Fitting an antibody Fv to a Pseudomonas cupin domain

This site asks one binder to satisfy several kinds of chemistry. Its strands offer hydrophobic and aromatic side chains, while the surrounding loops present acids, glutamines and backbone groups that are costly to bury without a hydrogen-bond partner. The target is an (S)-ureidoglycine aminohydrolase cupin domain-containing protein from Pseudomonas.

Target sequence: MRKSAPNFAPRYTFTSPTPVGQPLGEPVALTRTAAHRPLADGNGVTGIWECTPGRFRRQVEQAEYSYIVSGEGRFTPDEGQAVEFRAGDALYFAAATQGTWDIRQTVRKTYLIFD

Starting Fv: VH: DVQLQESGPSLVKPSQTLSLTCSVTGDSVTKHYWSWIRKFPGNRLEYMGYVNEDGSTNYNPSLKSRISITRDTSKNQYYLDLNSVTTEDTATYYCANGRRMYWGQGTLVTVSA VL: DIVLTQSPATLSVTPGNSVSLSCRASQSVDIYLHWYQQKSHESPRLLIKFAIVLVSGIPSRFSGSGSGTDFTLSINSVETEDFGMYFCQQRNIPPSTFGGGTKLEIK

This is the structural model for those sequences.
């Protein structure tokens, strides 16, 4: 994001927190989403995702670029090397990546999902 | 424009292997991931699996020992093999582009003695 | 597997009226919920992706909303071409699954 106006990022209204769909034990992570909207060209979506601590499985269906605003965790793909992440990290996921998320401190991330 | 076209037999006997071909035009089977989906009588849809861009596969666990999805990049085709079929495998079979979610026309396969 | 429950199973509507179709997931699927239309003798056509994104070429009377477990497809001022089957699909938790469908028919 280009910094040219301090008030460019308006206040967010998050959805109600919902337990992750495939938890792996306790604590059960809760997710919520804000500012979920189509990209201007209609070929993707952007938004803000927040996730409390927990381990869970999910698929990253489409290619995704995410920036970690706060928190930390690890993503372990079913095939390949685990990736540790924390605030300030950018993550890229290829389409159809399946794996295990391990959120250790509540994560807030911005996401861009392509096509 | 991307087009997908299923082809193969419309009748298969129990215990045989159901084999279908998806011919793709307007895109490359080496890009994105490519799926097989079937629709049973009564409108129930089942996602069978896909072959990924790198050639790896992911299958619905309900089918894992019977299903194989492969591709031939020189022909721009990908394939479904479903082994040991029963009458429960009677369905309309669709190939689909997993990323853009385009579907082929579908082909009805009946499994009957 | 994630169960997607679509309601109602059948929805009878007079053209010109507006309708809402429901898809409820047994577990959260985040934003990874897609809507299809299937008319007789046709393949499914994608209407809405990622719960809210209207696919290019789909009329603006279609819209989607929701996240997590509760999703809605809305059709403002139904036209005669809109009658047919509507399915939701989740792609967040493998294996991908579909709802049982809602049949939209003329009242």
């Amino acid at each position: 994001m280009r910094k040219s106006a301090p008030n460019f990022a308006p206040r967010y209204t998050f959805t109600s927190p919902t337990p992750v769909g495939q938890p792996l034990g306790e604590p059960v992570a809760l997710t919520r989403t804000a500012a979920h909207r189509p990209l201007a060209d209609g070929n993707g979506v952007t938004g803000i995702w927040e996730c409390t601590p927990g381990r869970f499985r999910r698929q990253v269906e489409q290619a995704e670029y995410s920036y970690i605003v706060s928190g930390e965790g690890r993503f372990t793909p079913d095939e390949g090397q685990a990736v540790e992440f924390r605030a300030g990290d950018a993550l890229y996921f290829a389409a159809a990546t399946q794996g295990t998320w391990d959120i250790r401190q509540t994560v807030r991330k911005t996401y861009l999902i392509f096509d | 424009d991307v087009q997908l076209q299923e082809s193969g037999p419309s009748l298969v006997k129990p215990s045989q292997t159901l084999s279908l071909t998806c011919s793709v035009t307007g895109d490359s089977v080496t890009k994105h991931y490519w799926s097989w989906i079937r629709k049973f009588p009564g409108n129930r849809l089942e996602y069978m699996g896909y072959v990924n861009e790198d050639g790896s596969t992911n299958y619905n666990p309900s089918l894992k020992s019977r299903i194989s999805i492969t591709r031939d990049t020189s022909k721009n085709q990908y394939y479904l093999d479903l082994n040991s079929v029963t009458t429960e495998d009677t369905a309309t079979y669709y190939c689909a582009n997993g990323r853009r979610m385009y579907w082929g026309q579908g082909t009805l396969v009946t499994v009957s003695a | 597997d994630i169960v997607l429950t679509q309601s109602p199973a059948t929805l009878s509507v007079t053209p010109g009226n507006s309708v809402s179709l429901s898809c409820r997931a047994s577990q959260s699927v985040d934003i990874y919920l897609h809507w299809y239309q299937q008319k007789s003798h046709e393949s499914p056509r994608l209407l809405i992706k990622f719960a809210i994104v209207l696919v290019s070429g789909i009329p603006s009377r279609f819209s989607g909303s929701g996240s997590g477990t509760d999703f809605t497809l809305s059709i403002n001022s139904v036209e005669t071409e809109d009658f047919g089957m509507y399915f939701c699909q989740q792609r967040n938790i493998p294996p991908s699954t579909f709802g049982g469908g809602t049949k939209l028919e003329i009242k």

All structures and binding outcomes here are computed, and none is measured. Numbering runs sequentially along each chain and follows no antibody scheme. Binder residues are marked heavy or light, and unmarked residues belong to the target. Each design is built on the incumbent, the best design so far, and compared with it.

Design 1. The swaps are heavy Y33L + light V55H + light R91S + light N92Y. Heavy Y33 rests against A95 and A96, and light V55 has no lasting contact. In CDR-L3, light R91 forms a salt bridge with E61, and both it and light N92 hydrogen-bond to Q59. If these swaps go ahead, the incumbent is predicted to be matched as a binder, so it stays. The bonds from light 91 and 92 disappear, but heavy L33 meets E61, light Y92 meets V60, and heavy R100 takes over the salt bridge. Gains and losses probably cancel.

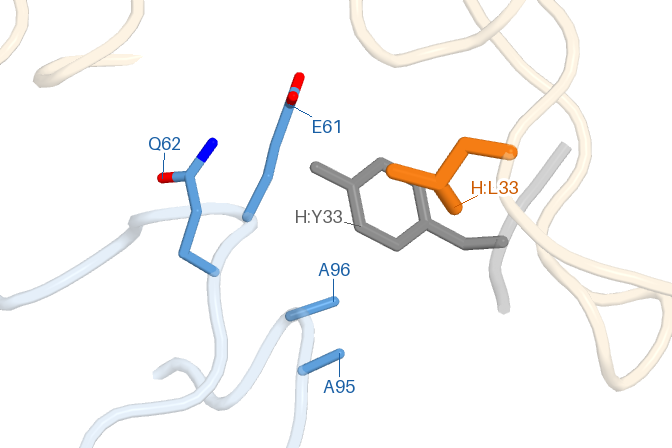
Heavy Y33L near target E61, Q62, A95 and A96, with the old side chain gray, the new one orange and target residues blue. Only one of the repeated predictions is pictured each time, with dashes for its possible hydrogen bonds; only those that persist from model to model count as bonds in the text.

Design 2. Light I31H replaces a CDR-L1 isoleucine that lies against H36 and Y111. In this model, the swap appears to leave the Fv worse at binding, and it is dropped. The histidine touches the same residues, so contacts alone do not explain the loss. A polar ring may suit this spot less well than a branched aliphatic group.

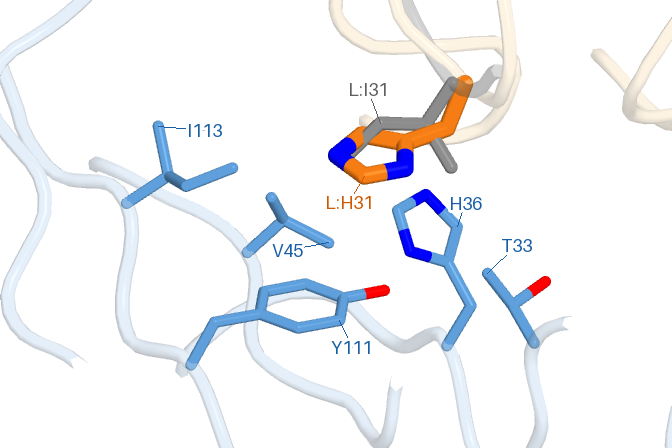
Light I31H with target H36, V45 and Y111.

Design 3. Light Y32I removes a tyrosine that hydrogen-bonds to R58 and lies against R58, E61 and I113. Taken alone, this variant may well bind less tightly than the incumbent, the model suggests, so the tyrosine stays. The isoleucine only grazes V60 and Q62, and heavy-chain bonds to Q62 and Q98 also vanish. It probably lacks the reach and flat face needed to fill this space.

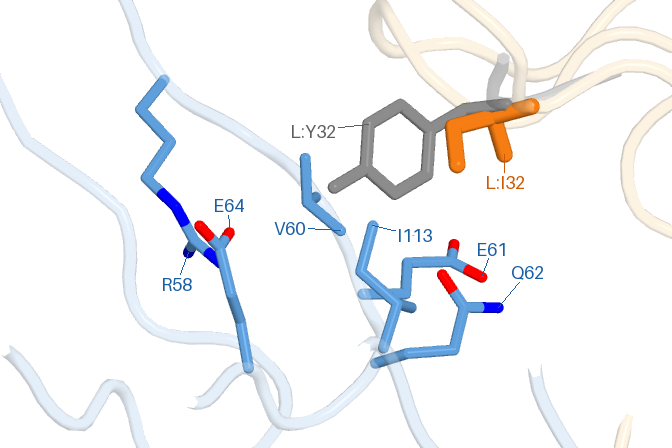
Light Y32I among target R58, V60, E61, Q62 and I113.

Design 4. This combines heavy N58T + heavy G98S + heavy R99N + light R91S. Heavy N58 skims Q98, heavy G98 skims Q62, heavy R99 has a backbone hydrogen bond with Q62, and light R91 engages Q59 and E61. The predicted interaction keeps the strength of the incumbent, which remains in place. The new heavy residues make only glancing contact. Light S91 hydrogen-bonds to Q59 and E61, while E61 also gains a hydrogen bond from heavy Y33 and a salt bridge from heavy R100. These partners may make up for the lost light arginine.

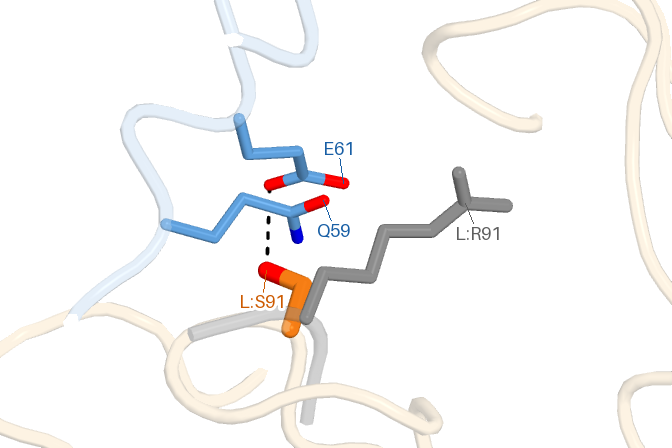
Light R91S beside target Q59 and E61.

Design 5. Light F50Q changes a CDR-L2 phenylalanine that nestles against V45, Q62 and I113 and has a backbone hydrogen bond with H36. If it goes ahead, the incumbent is expected to be the better binder by far, so the swap is discarded. The glutamine keeps only the V45 contact. A flexible, polar amide is probably a poor substitute for a ring covering hydrophobic strand residues.

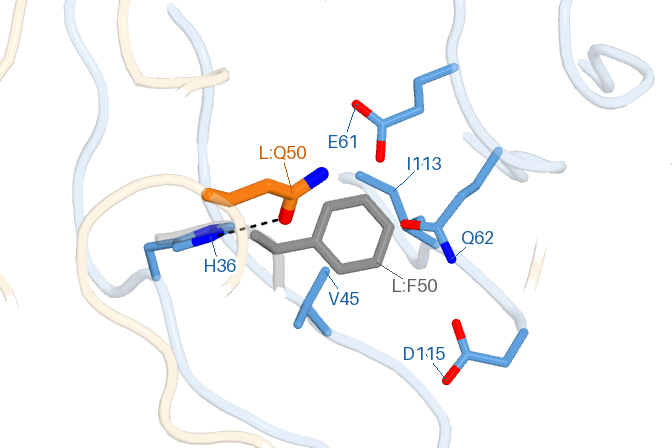
Light F50Q with target H36, V45, Q62 and I113.

Design 6. The swaps are heavy N52A + heavy N58T + heavy R99N + light R91S. Heavy N52 brushes A95 and A96, and the other positions start as in design 4. In this model, the set appears to weaken binding, and it is not kept. Heavy A52 loses touch with the target. Light S91 and heavy R100 engage E61 as in design 4, but the bond from heavy Y33 does not appear. The difference could come from adding heavy N52A, omitting heavy G98S, or both.

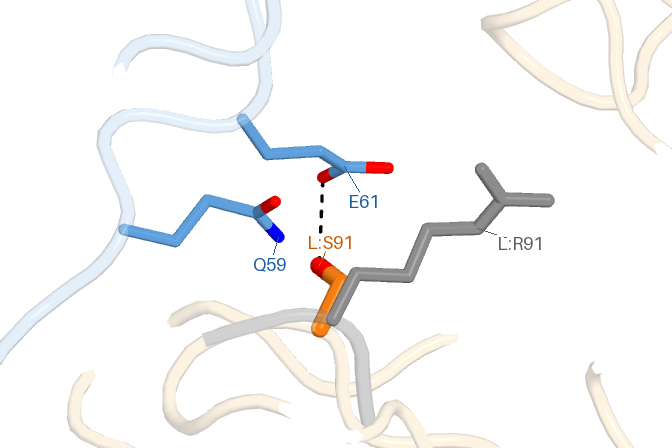
Light R91S next to target Q59 and E61.

Design 7. Light S28G removes a CDR-L1 serine that lightly touches T31 and the target loop from T18 to G21. On its own, this variant may well bind more tightly, according to the prediction, and it becomes the incumbent. The glycine forms backbone-to-backbone hydrogen bonds with P19 and G21. Having no side chain and more freedom to bend probably lets the two main chains come close enough to pair.

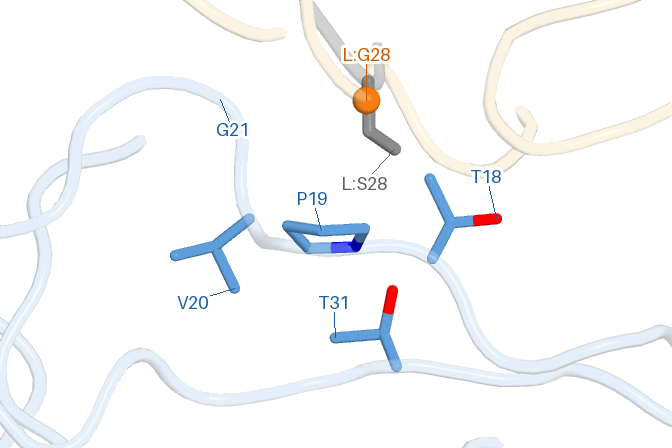
Light S28G beside target T18, P19, V20, G21 and T31.

Design 8. Heavy Y33V shortens a CDR-H1 residue that now rests against A96. The modelled interaction gains strength over the incumbent, and the swap is carried forward. The valine has no lasting target contact, and heavy Y50 lets go of A96 and Q98. Meanwhile light Y32 meets V60, and framework residue light S67 touches T15 and hydrogen-bonds to T33. Removing the ring may let the Fv settle differently, although the leucine in design 1, mixed with other swaps, brought no net gain.

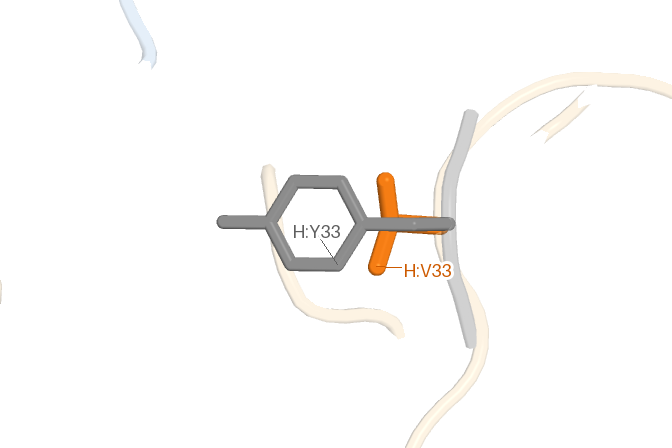
Heavy Y33V, with the old binder laid onto the new pose and no target residue close enough to draw.

Design 9. All the swaps are on the light chain: G28Q + K49H + R91Y + N92S. Light G28 pairs with P19 and G21, light K49 and light R91 form salt bridges with D115 and E61 respectively, and light N92 skims Q59 and V60. With these swaps made, the incumbent is predicted to be much the better binder, and it stays. The model cannot place this Fv reliably, so no new contacts can be read. Giving up the glycine and both positive charges is a plausible cause, but no single swap can be blamed.

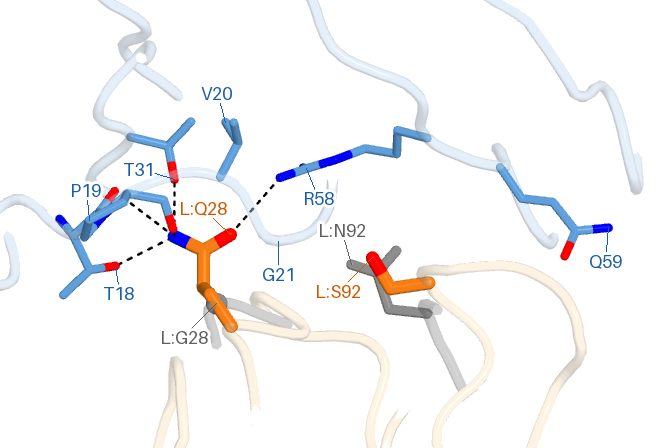
Light G28Q and light N92S, with target P19, G21, R58 and Q59.

Design 10. This combines heavy E53Y + light I31V + light I93V + light P94L. Heavy E53 has no stable contact, light I31 touches H36, light I93 touches G21 and Q22, and light P94 touches Q59. In this model, the set appears to improve binding, and it becomes the incumbent. Both valines keep their predecessors' contacts, and heavy Y53 grazes A95. Light L94 adds a backbone hydrogen bond to Q59, perhaps using the amide hydrogen that proline lacks. Light Y32 and light F50 also close onto I113. The credit belongs to the set as a whole.

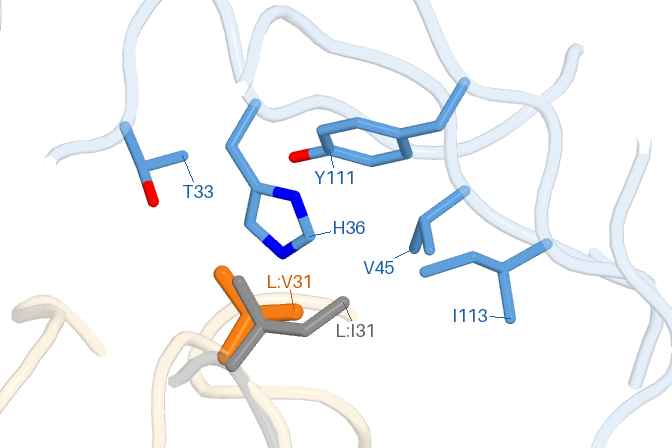
Light I31V with target H36, V45, Y111 and I113.

Design 11. Heavy R99N replaces a CDR-H3 arginine that now lies against D115. Taken alone, the variant is predicted to bind about as tightly as the incumbent, which is retained. The asparagine only brushes E61 and D115, suggesting that the arginine's contact contributes little despite its position beside an acid.

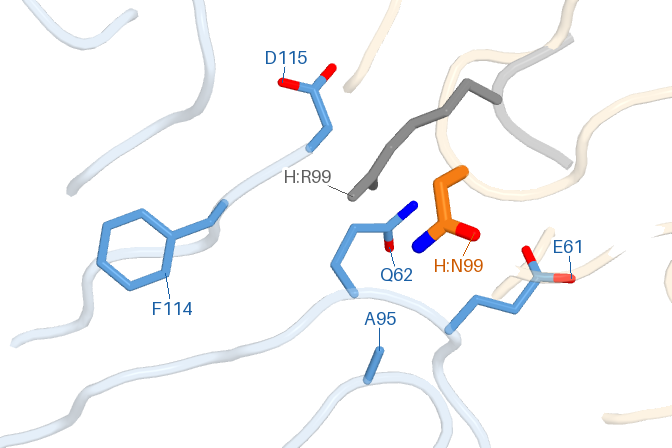
Heavy R99N near target E61, Q62 and D115.

Design 12. Heavy G98A adds a methyl group to a CDR-H3 glycine that skims E61. The computed interaction holds its strength, and the incumbent is unchanged. The alanine makes no lasting contact, so the methyl probably has little to gain or disturb.

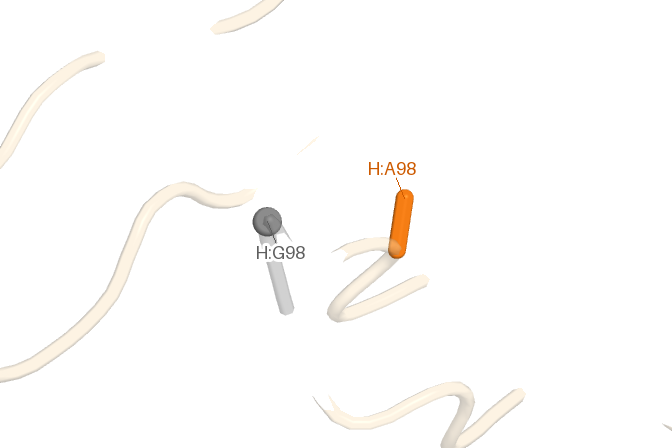
Heavy G98A, with no target residue near enough to draw.

Design 13. The swaps are heavy G98L + heavy R99Q + light R91Y + light V93I. Heavy G98 skims E61, heavy R99 touches D115, light R91 forms a salt bridge with E61, and light V93 touches G21 and Q22. If they go ahead, the incumbent is expected to remain far the better binder, so they are dropped. Heavy L98 finds no partner, heavy Q99 makes only glancing contacts, and light I93 keeps the valine's neighbors. Light Y91 lies against Q59 and E61 and has a backbone bond with Q59, but no new salt bridge forms. Covering the acid without balancing its charge may be costly, though the other swaps could contribute.

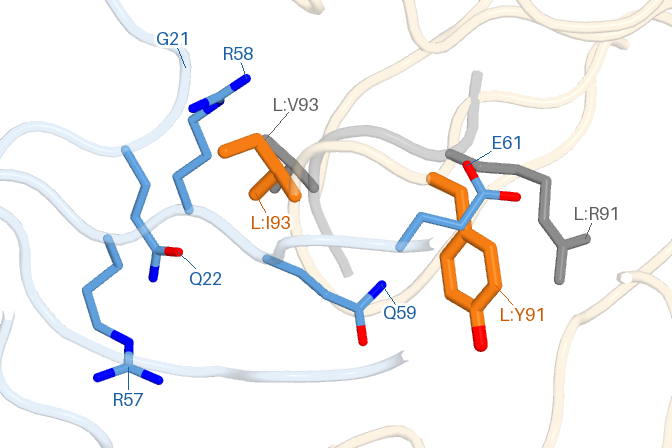
Light V93I and light R91Y, with target G21, Q22, Q59 and E61.

Design 14. Heavy M101F changes a CDR-H3 methionine with no regular target contact. In this model, it appears to leave the Fv no better or worse at binding, and the incumbent stands. The phenylalanine grazes D115, and light K49 sits more snugly against that acid. The position is probably too peripheral for a ring to help.

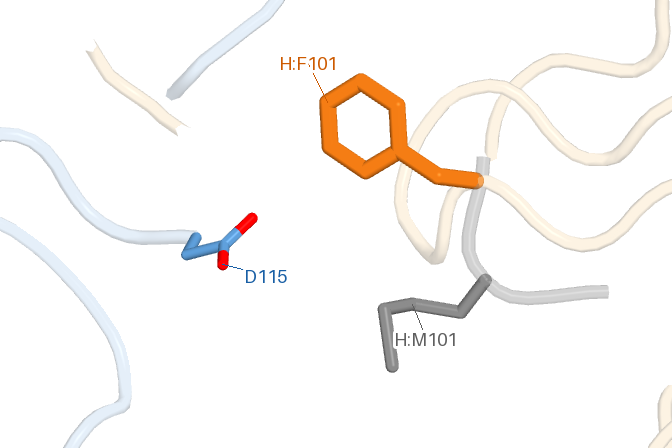
Heavy M101F near target D115.

Design 15. This combines heavy R99G + light Y32M + light R91W + light L94V. Heavy R99 touches D115, light Y32 covers V60 and I113, light R91 pairs with E61, and light L94 hydrogen-bonds to Q59. As a set, these swaps may well loosen binding, the model indicates, and they are not kept. Heavy G99 loses contact, light M32 only brushes R58 and I113, and light V94 touches Q59 and Q98 without the backbone bond. Light W91 bonds to Q59 and lies against E61, while heavy R100 supplies a salt bridge. Losing the tyrosine may matter, as in design 3, but it is not isolated here.

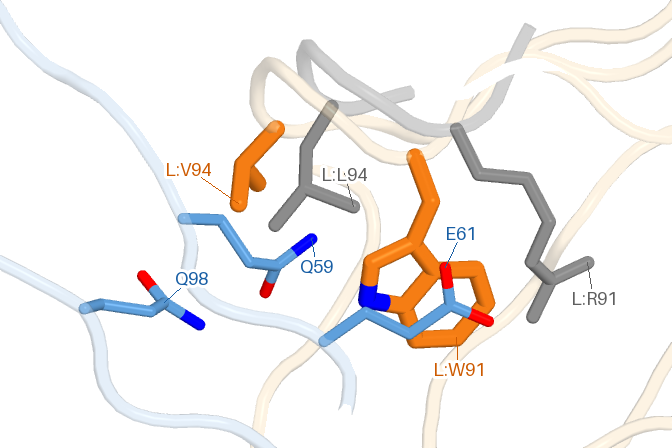
Light R91W and light L94V, with target Q59, E61 and Q98.

The best design overall is design 10, which carries heavy Y33V + heavy E53Y + light S28G + light I31V + light I93V + light P94L. It is predicted to bind far better than the starting Fv, with a confidently modelled interface.

Final Fv: VH: DVQLQESGPSLVKPSQTLSLTCSVTGDSVTKHVWSWIRKFPGNRLEYMGYVNYDGSTNYNPSLKSRISITRDTSKNQYYLDLNSVTTEDTATYYCANGRRMYWGQGTLVTVSA VL: DIVLTQSPATLSVTPGNSVSLSCRASQGVDVYLHWYQQKSHESPRLLIKFAIVLVSGIPSRFSGSGSGTDFTLSINSVETEDFGMYFCQQRNVLPSTFGGGTKLEIK

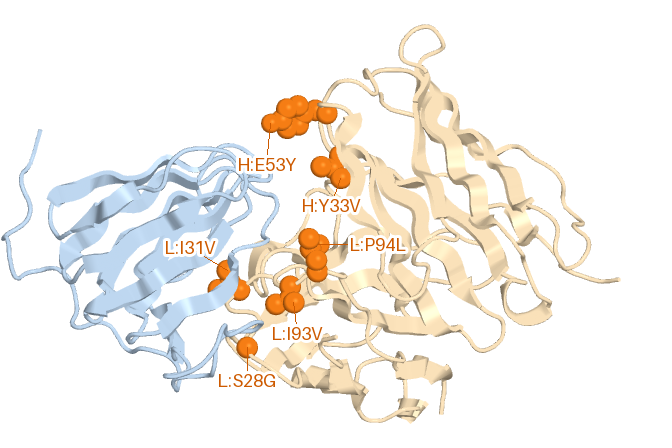
The final complex, with the target pale blue, the binder pale orange and side chains that differ from the start shown as orange spheres.

The predictions favor an interface carried mainly by the light chain. They favor aromatic rings at light 50, over V45 and I113, and light 32, over V60 and I113. They prefer glycine at light 28, where the backbone pairs with P19 and G21, and an aliphatic side chain at light 31, beside H36. The best design also has valine at light 93 and leucine at light 94, which bonds to Q59, though these were only tested in combination.

The acids appear to want positive partners: light K49 for D115, and light R91 for E61, with heavy R100 sometimes standing in. On the heavy chain, the model prefers valine to tyrosine at 33, while single swaps at 98, 99 and 101 make little difference. The swaps to avoid, on these predictions, are glutamine at light 50, isoleucine at light 32 and histidine at light 31. Aromatic residues at light 91 also deserve caution, since every design carrying one fares worse, although always alongside other swaps.